This site posed a problem of mixed chemistry: a few aromatic and aliphatic side chains lay among lysines, arginines, glutamates and asparagines, so a binder had to cover the nonpolar patches while accommodating the polar groups around them. The target was a ribosomal protein eL8/eL30/eS12/Gadd45 domain-containing protein from the TACK group of archaea, and the binder was a 93-residue minibinder. All structures were predicted, and every effect on binding was computed from them, not measured.

Target sequence: MKILNKSQIEGFLSQVVKKGKIIYGTNEVLEELKGSKAVIVSQSIKPNVRQKLYRDCKKNSIPIIEYDGSSIELGRAIGKNFRISVLSIKSTGGYDLKEILPEVKS

Starting binder: SEKERDLKLIRETIRFVEKTIKIAEKKGLKSEEKRKKKEKLINNLRDVKRVLRILERDVLKKRTEHAEEFRADLKSVVEAAKKTAKELFELIQ

Predicted structure:
């Protein structure tokens, strides 16, 4: 897995929030997993939820990005003042995902 | 029951957020900087309300199989409502 630093992920998310589409929340992401361009997971997520996300993302060929920060920090990165443990990018608004995807361990 | 307590908290918080937004929208501010900050805080409250409605739906549909995440999310968004409202009231005093 390519290790992206926290600031690189945050910078990308700040751009996607403006022109793209992000959904967040464990149930929301899992319900709408098909069509996701990538899933970003915080360090705070519970292990059994993380395992389910990895399983379902692998099944649907969706890249997962590990965000090296807390759920509060991830929420802040997309302009929210509440915790976000997982989010999905549905549309990048024209930005190239390859710049922030790890080599994806795919 | 726990379902009833969760729904009560969610609905009370939504009502609090709605009332807070109404109060803030009525208060004019002279500074453009303060008006922009007010608008940002109101939008934060709208986001909080959106999340609370999602959590309400999860409770009603019994979609809480990730109970620890639900608890953390509910706690976080209720705290966000309180903090944002406090900041907004301080701004519009």
């Amino acid at each position: 897995m390519k290790i992206l630093n926290k600031s690189q992920i945050e910078g990308f998310l700040s751009q996607v929030v403006k022109k793209g589409k992000i959904i967040y929340g464990t149930n929301e992401v899992l319900e709408e997993l098909k069509g996701s361009k990538a899933v970003i997971v915080s360090q705070s997520i519970k292990p059994n939820v993380r395992q389910k996300l990895y399983r379902d993302c692998k099944k649907n060929s969706i890249p997962i990005i590990e965000y090296d920060g807390s759920s509060i920090e991830l929420g802040r990165a997309i302009g929210k003042n509440f915790r976000i443990s997982v989010l999905s990018i549905k549309s990048t608004g024209g930005y190239d995902l390859k710049e922030i995807l790890p080599e994806v361990k795919s | 029951s726990e379902k009833e307590r969760d729904l009560k908290l969610i609905r009370e918080t939504i009502r609090f957020v709605e009332k807070t937004i109404k109060i803030a929208e009525k208060k004019g501010l002279k500074s453009e900087e303060k008006r922009k900050k007010k608008e940002k805080l109101i939008n934060n409250l709208r986001d909080v309300k959106r999340v609370l409605r999602i959590l309400e739906r999860d409770v009603l549909k019994k979609r809480t199989e990730h109970a620890e995440e639900f608890r953390a999310d509910l706690k976080s968004v209720v705290e966000a409502a309180k903090k944002t409202a406090k900041e907004l009231f301080e701004l519009i005093q």

The binder met the target with helix 2, helix 3 and the loop between them. Helix 2 ran past target F82, Y24 and E28, the loop reached target E31 and V49, and helix 3 lay along target K46, N81 and R83. Each mutant was made from, and compared with, the best design so far, called the reference.

## Position 76

If S to E at position 76 were tested, it should come out far behind the reference, according to the prediction. In binder helix 3, the serine had rested against target R83 and hydrogen-bonded to its backbone. With glutamate, the complex could not be modelled with confidence. A nearby arginine might seem to invite an acid, but this spot probably lay too close to the target's main chain for a longer, charged group.

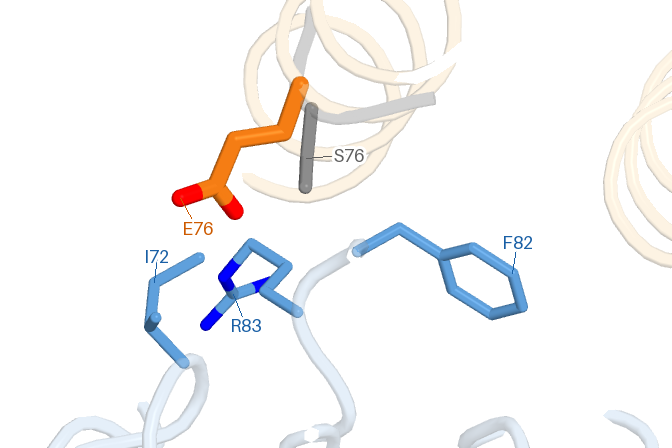
S to E at position 76, laid onto the earlier pose near target I72, F82 and R83, with the old side chain gray, the new one orange and target residues blue. Each close-up shows one of several predicted models, with close polar atoms joined by dashes; the text follows the consensus of the predictions, so the two can differ.

## Position 51

Carrying V to M at position 51, the binder was predicted to bind far better than the reference. Both side chains reached from helix 2 to target Y24 and F82, but the longer, flexible methionine probably fitted those rings more closely. Binder I54 also gained contact with target Y24, and binder D58 settled against target N27, while binder R57 lost its salt bridge to target E31. This mutant became the reference.

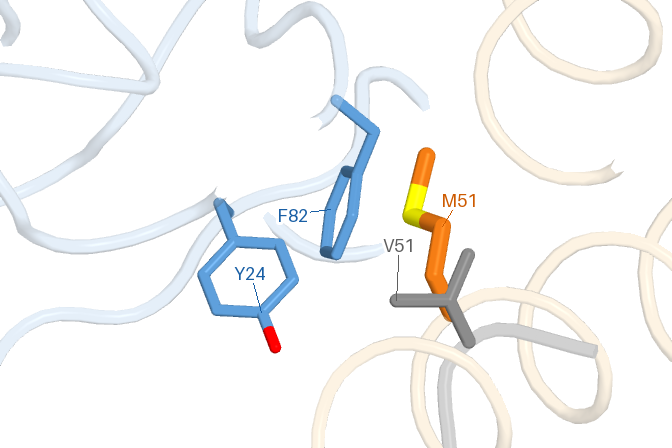
V to M at position 51, with target Y24 and F82.

## Positions 58 and 66

With D to N at position 58 and H to F at position 66, the modelled interaction was stronger than that of the reference. In the binder's loop, histidine had touched only target V49, whereas phenylalanine spread across T26, L30, N48, V49 and K52, a largely nonpolar set of surfaces suited to an aromatic ring. In helix 2, asparagine stayed against target N27 but moved its hydrogen bond to target E28, removing a negative charge beside that glutamate.

Binder N44 and E69 also picked up target N81 and V49, respectively, and binder I54 left target Y24. The gain could not be divided between the two mutations, and both were carried into the new reference.

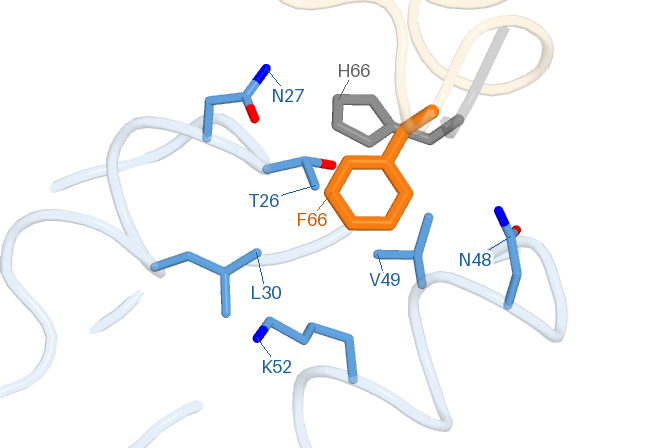
H to F at position 66, with target T26, L30, N48, V49 and K52.

## Position 44

Q in place of N at position 44 left predicted binding essentially unchanged. Either amide lay against target N81 from helix 2, so the extra methylene apparently found nothing new. The reference kept its asparagine.

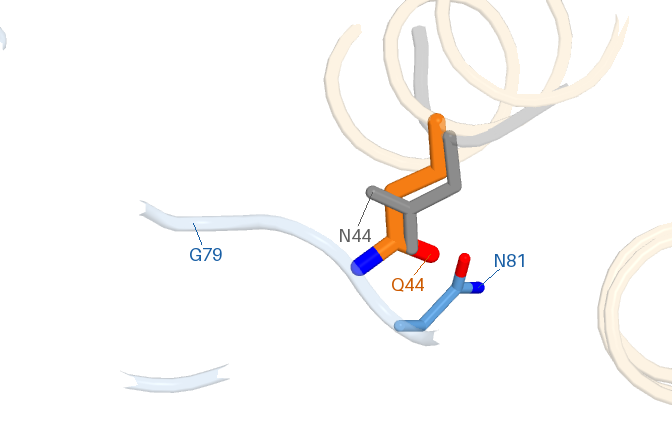
N to Q at position 44, with target G79 and N81.

## Positions 69 and 72

E to D at position 69, with A to S at position 72, was expected to come out about level with the reference. From helix 3, the glutamate had touched target K46 and V49, hydrogen-bonded to the K46 backbone and to S85, and formed a salt bridge with R83. Aspartate gave up K46 and R83 but kept V49 and S85 and added a hydrogen bond to target T26, which may have compensated. Serine leaned on target R83 as alanine had. Neither mutation was kept.

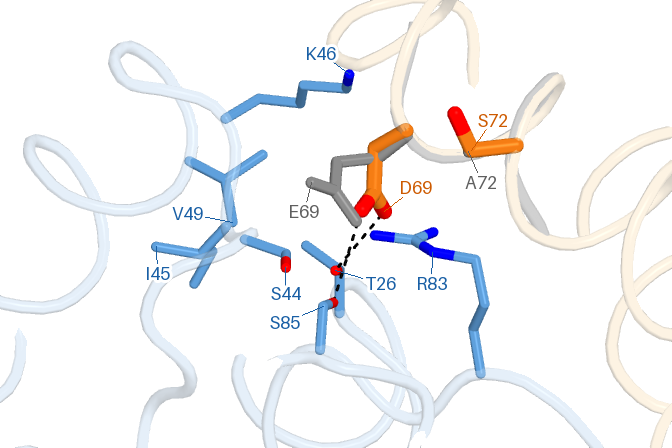
E to D at position 69 and A to S at position 72, with target T26, K46, V49, R83 and S85.

## Position 72

Carrying A to Q at position 72, the binder was predicted to bind much like the reference. Glutamine stayed against target R83 and added a hydrogen bond to it, and binder I54 regained target Y24. Such a bond may do little more than replace one to water. Alanine was retained.

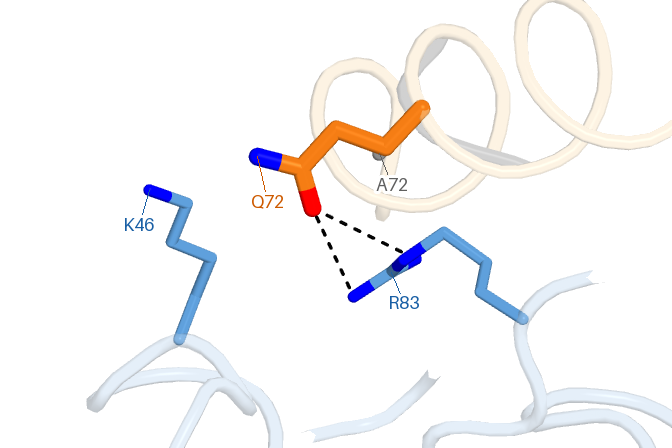
A to Q at position 72, with target K46 and R83.

## Positions 69 and 73

E to Y at position 69, together with D to E at position 73, gave a far weaker predicted interaction than the reference. Tyrosine lay against target T26, I45, K46 and S85 and kept the S85 hydrogen bond, but lost the bond to the K46 backbone. Glutamate at binder position 73 turned toward target T26, so neither position now formed a salt bridge with target R83.

Binder D47, F66 and E68 also lost their respective contacts with target F82, T26 and K46. The added bulk may have displaced the binder, though neither mutation was tested alone. Both were dropped.

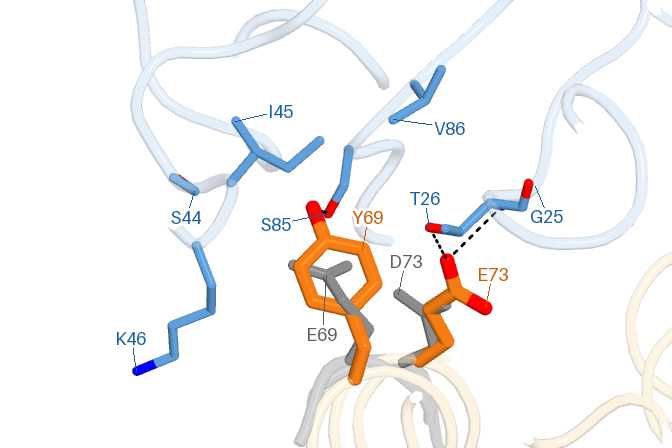
E to Y at position 69 and D to E at position 73, with target T26, I45, K46 and S85.

## Position 63

With R to M at position 63, the binder was about unchanged in computed binding. Methionine preserved this loop residue's contact with target N27 and E31 without the salt bridge to E31, suggesting that the charge pair contributed little. Arginine stayed.

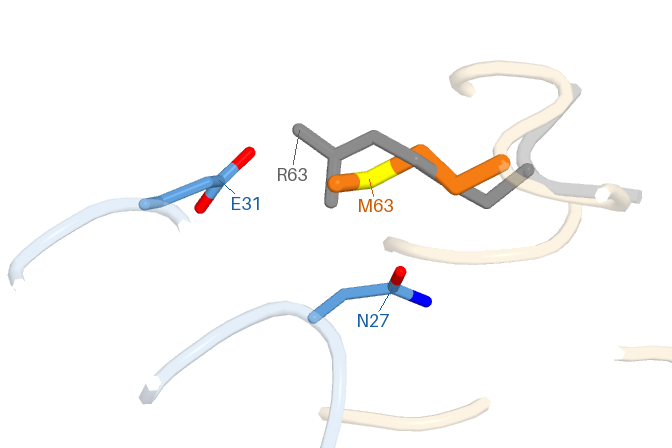
R to M at position 63, with target N27 and E31.

## Positions 69 and 80

A mutant with E to K at position 69 and A to K at position 80 was expected to fall far behind the reference. No reliable pose emerged. The first mutation put a positive charge where an acid had engaged target K46 and R83, and the second put a long side chain where alanine had sat against target N81. Repulsion or crowding could have been responsible, and neither lysine was kept.

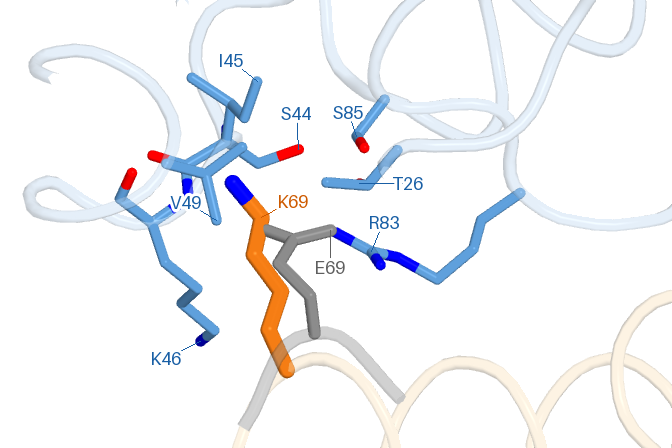
E to K at position 69, laid onto the earlier pose, with target K46, R83 and S85.

## Position 66

Carrying F to I at position 66, the binder was predicted to bind worse than the reference. Isoleucine still touched target T26 and V49 but no longer reached L30, N48 or K52. Nonpolar character alone was apparently not enough, and the breadth of the ring seemed to matter. Phenylalanine stayed.

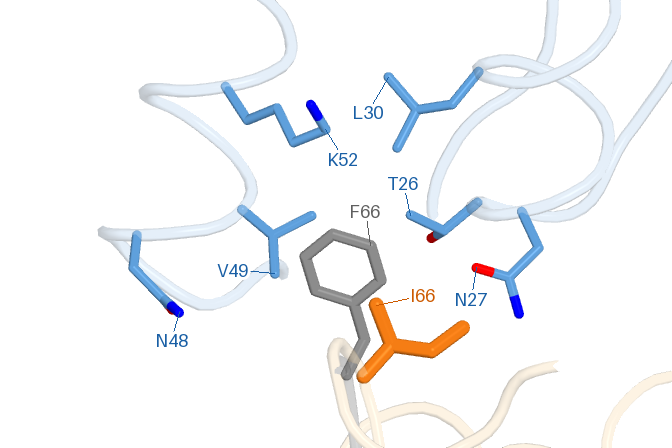
F to I at position 66, with target T26, L30, N48, V49 and K52.

## Positions 50 and 77

R to E at position 50, with V to A at position 77, gave a modelled interaction that roughly matched the reference. Position 50, in helix 2, only grazed target Y24 with either charge. In helix 3, alanine withdrew from most of the contact valine had made with target F82, while binder I54 regained target Y24. Both positions looked peripheral, although opposing effects could have cancelled. The reference was unchanged.

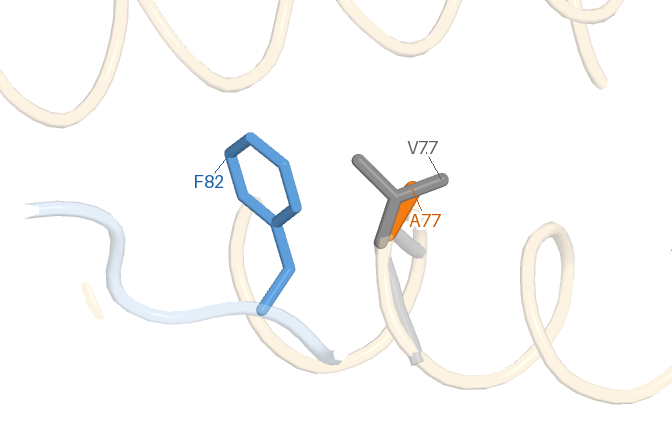
V to A at position 77, with target F82.

## Positions 69 and 73

With E to D at position 69 and D to S at position 73, predicted binding was about the same as in the reference. Aspartate again hydrogen-bonded to target T26 and S85 and touched V49. Serine made no persistent contact, and binder A72 slipped off target R83. Both salt bridges to R83 had thus gone at no evident cost, so their loss alone probably did not explain the earlier tyrosine mutant. Neither mutation was adopted.

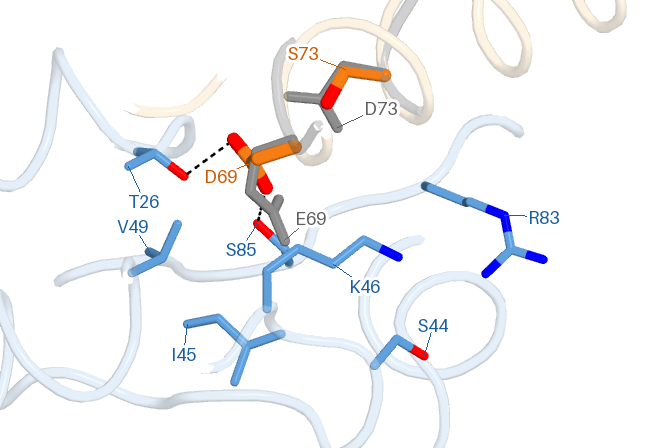
E to D at position 69 and D to S at position 73, with target T26, V49, R83 and S85.

## Positions 50 and 72

If R to I at position 50 and A to Y at position 72 were tested together, the prediction put them about level with the reference. Isoleucine, like arginine, scarcely reached target Y24. Tyrosine added target K46 to the existing R83 contact, and binder E68 gained a salt bridge to K46. Position 72 seemed to have room for a large side chain without profiting from it, and both mutations were set aside.

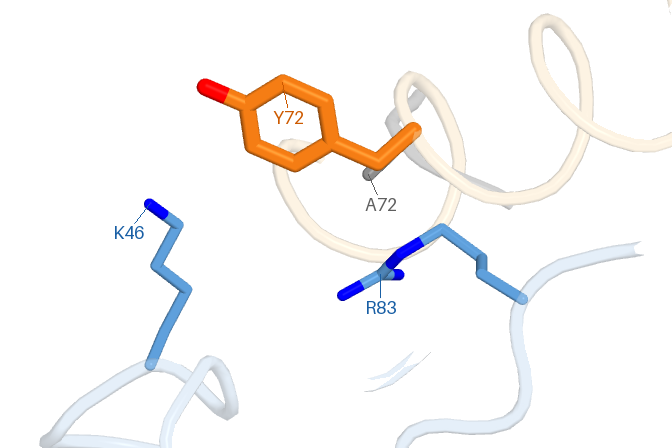
A to Y at position 72, with target K46 and R83.

## Position 58

Carrying N to R at position 58, the binder was expected to bind less well than the reference. Arginine remained against target N27 and replaced the hydrogen bond to target E28 with a salt bridge, while binder E69 lost target V49. The local contacts did not explain the decline, though the longer side chain may have shifted the binder. Asparagine was retained.

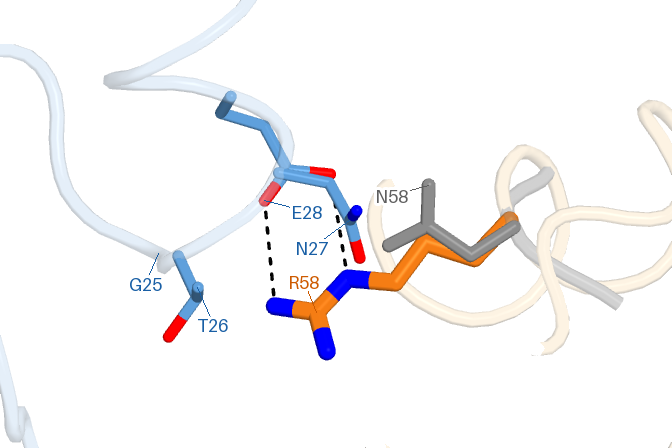
N to R at position 58, with target N27 and E28.

## Positions 68 and 76

With E to R at position 68 and S to H at position 76, the computed interaction was far weaker than that of the reference. Binder E68 had rested against target K46, whereas arginine found no stable partner. Histidine kept the hydrogen bond to the target R83 backbone and added contact with F82. However, binder E69 lost its K46 backbone bond and R83 salt bridge, and binder N58 lost its bond to target E28.

Crowding at position 76 would fit the earlier glutamate result, but repulsion between the new arginine and target K46 could also have contributed. Both mutations were discarded.

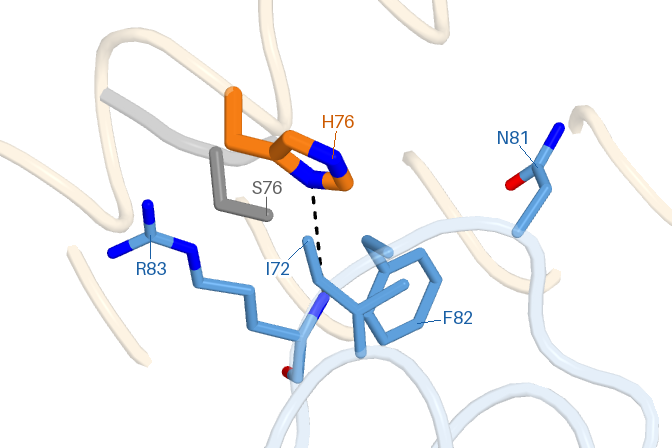
S to H at position 76, with target I72, N81, F82 and R83.

## Positions 66 and 69

F to Y at position 66, combined with E to M at position 69, impaired predicted binding relative to the reference. Tyrosine kept target T26, L30 and V49 but lost N48 and K52. Methionine lay against target I45 and K46 with none of the glutamate's polar bonds, and binder N44 left target N81. Either the added hydroxyl or the missing carboxylate could have been costly, and neither mutation was kept.

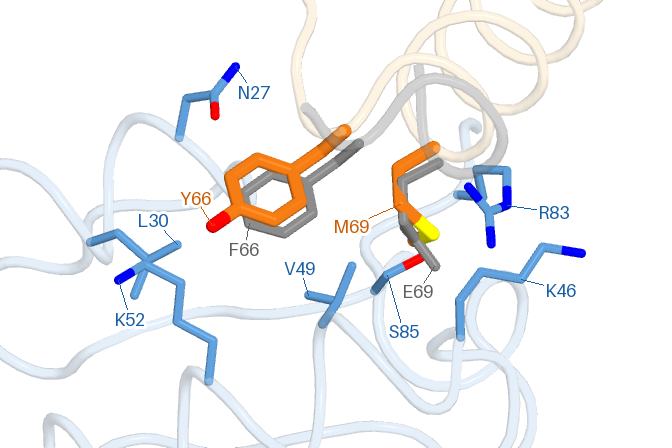
F to Y at position 66 and E to M at position 69, with target L30, K46, V49, K52, R83 and S85.

## Positions 47 and 69

D to F at position 47, with E to Q at position 69, was predicted to come out far behind the reference. The model gave no trustworthy placement of the binder. In helix 2, D47 had touched target K80 and F82 and formed a salt bridge with K80, while binder E69 had paired with target R83. Losing two acids facing this basic surface was a plausible cause, as was the bulk of the new ring. The reference kept both acids.

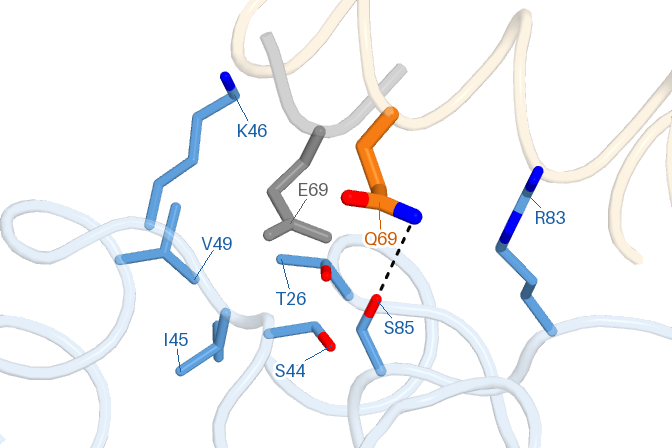
E to Q at position 69, with target T26, K46, R83 and S85.

## Position 65

Carrying E to I at position 65, the binder was predicted to bind about as well as the reference. This loop glutamate had only brushed target N48, and isoleucine made no lasting contact, as expected at the edge of an interface. Binder R63 recovered a backbone hydrogen bond to target N27, with no clear benefit. The mutation was not kept.

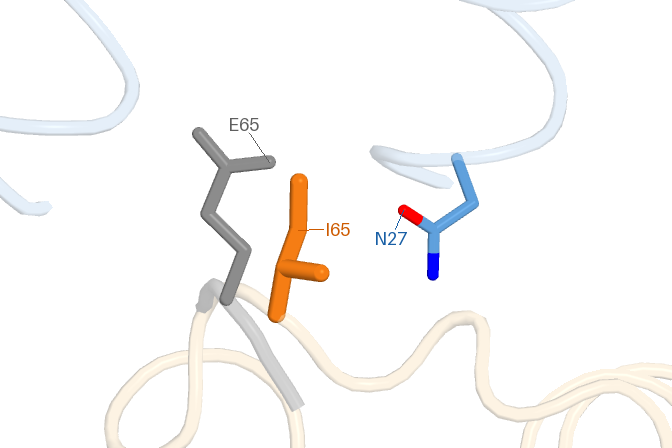
E to I at position 65, with target N27.

## What the target wanted

The best design carried V to M at position 51, D to N at position 58 and H to F at position 66. Its interface was modelled confidently, and it was predicted to bind far better than the starting binder.

Final binder: SEKERDLKLIRETIRFVEKTIKIAEKKGLKSEEKRKKKEKLINNLRDVKRMLRILERNVLKKRTEFAEEFRADLKSVVEAAKKTAKELFELIQ

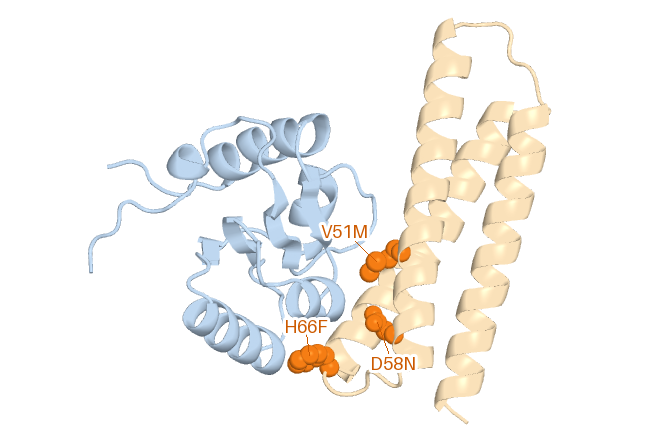
The final complex, with the target pale blue, the binder pale orange and side chains that differ from the start as orange spheres.

The predictions favored two well-filled nonpolar sites: methionine at binder position 51 against target Y24 and F82, and phenylalanine at binder position 66 across target T26, L30, N48, V49 and K52. Around these, they favored a neutral amide at position 58 beside target E28, a small serine at position 76 against the target R83 backbone, and an acid at position 69 within reach of target S85. Either glutamate or aspartate served at 69, although every change there came with a second mutation. Binder D47, E68 and A80 were also safest left alone, on similarly paired evidence.

Binder positions 44, 50, 63, 65, 72 and 77 tolerated the changes tried without predicted gain, and position 73 tolerated serine. The predictions argued against bulk at position 76, isoleucine at 66, arginine at 58, and new positive charges facing target K46 and R83. An extra hydrogen bond or salt bridge was not in itself enough to improve predicted binding.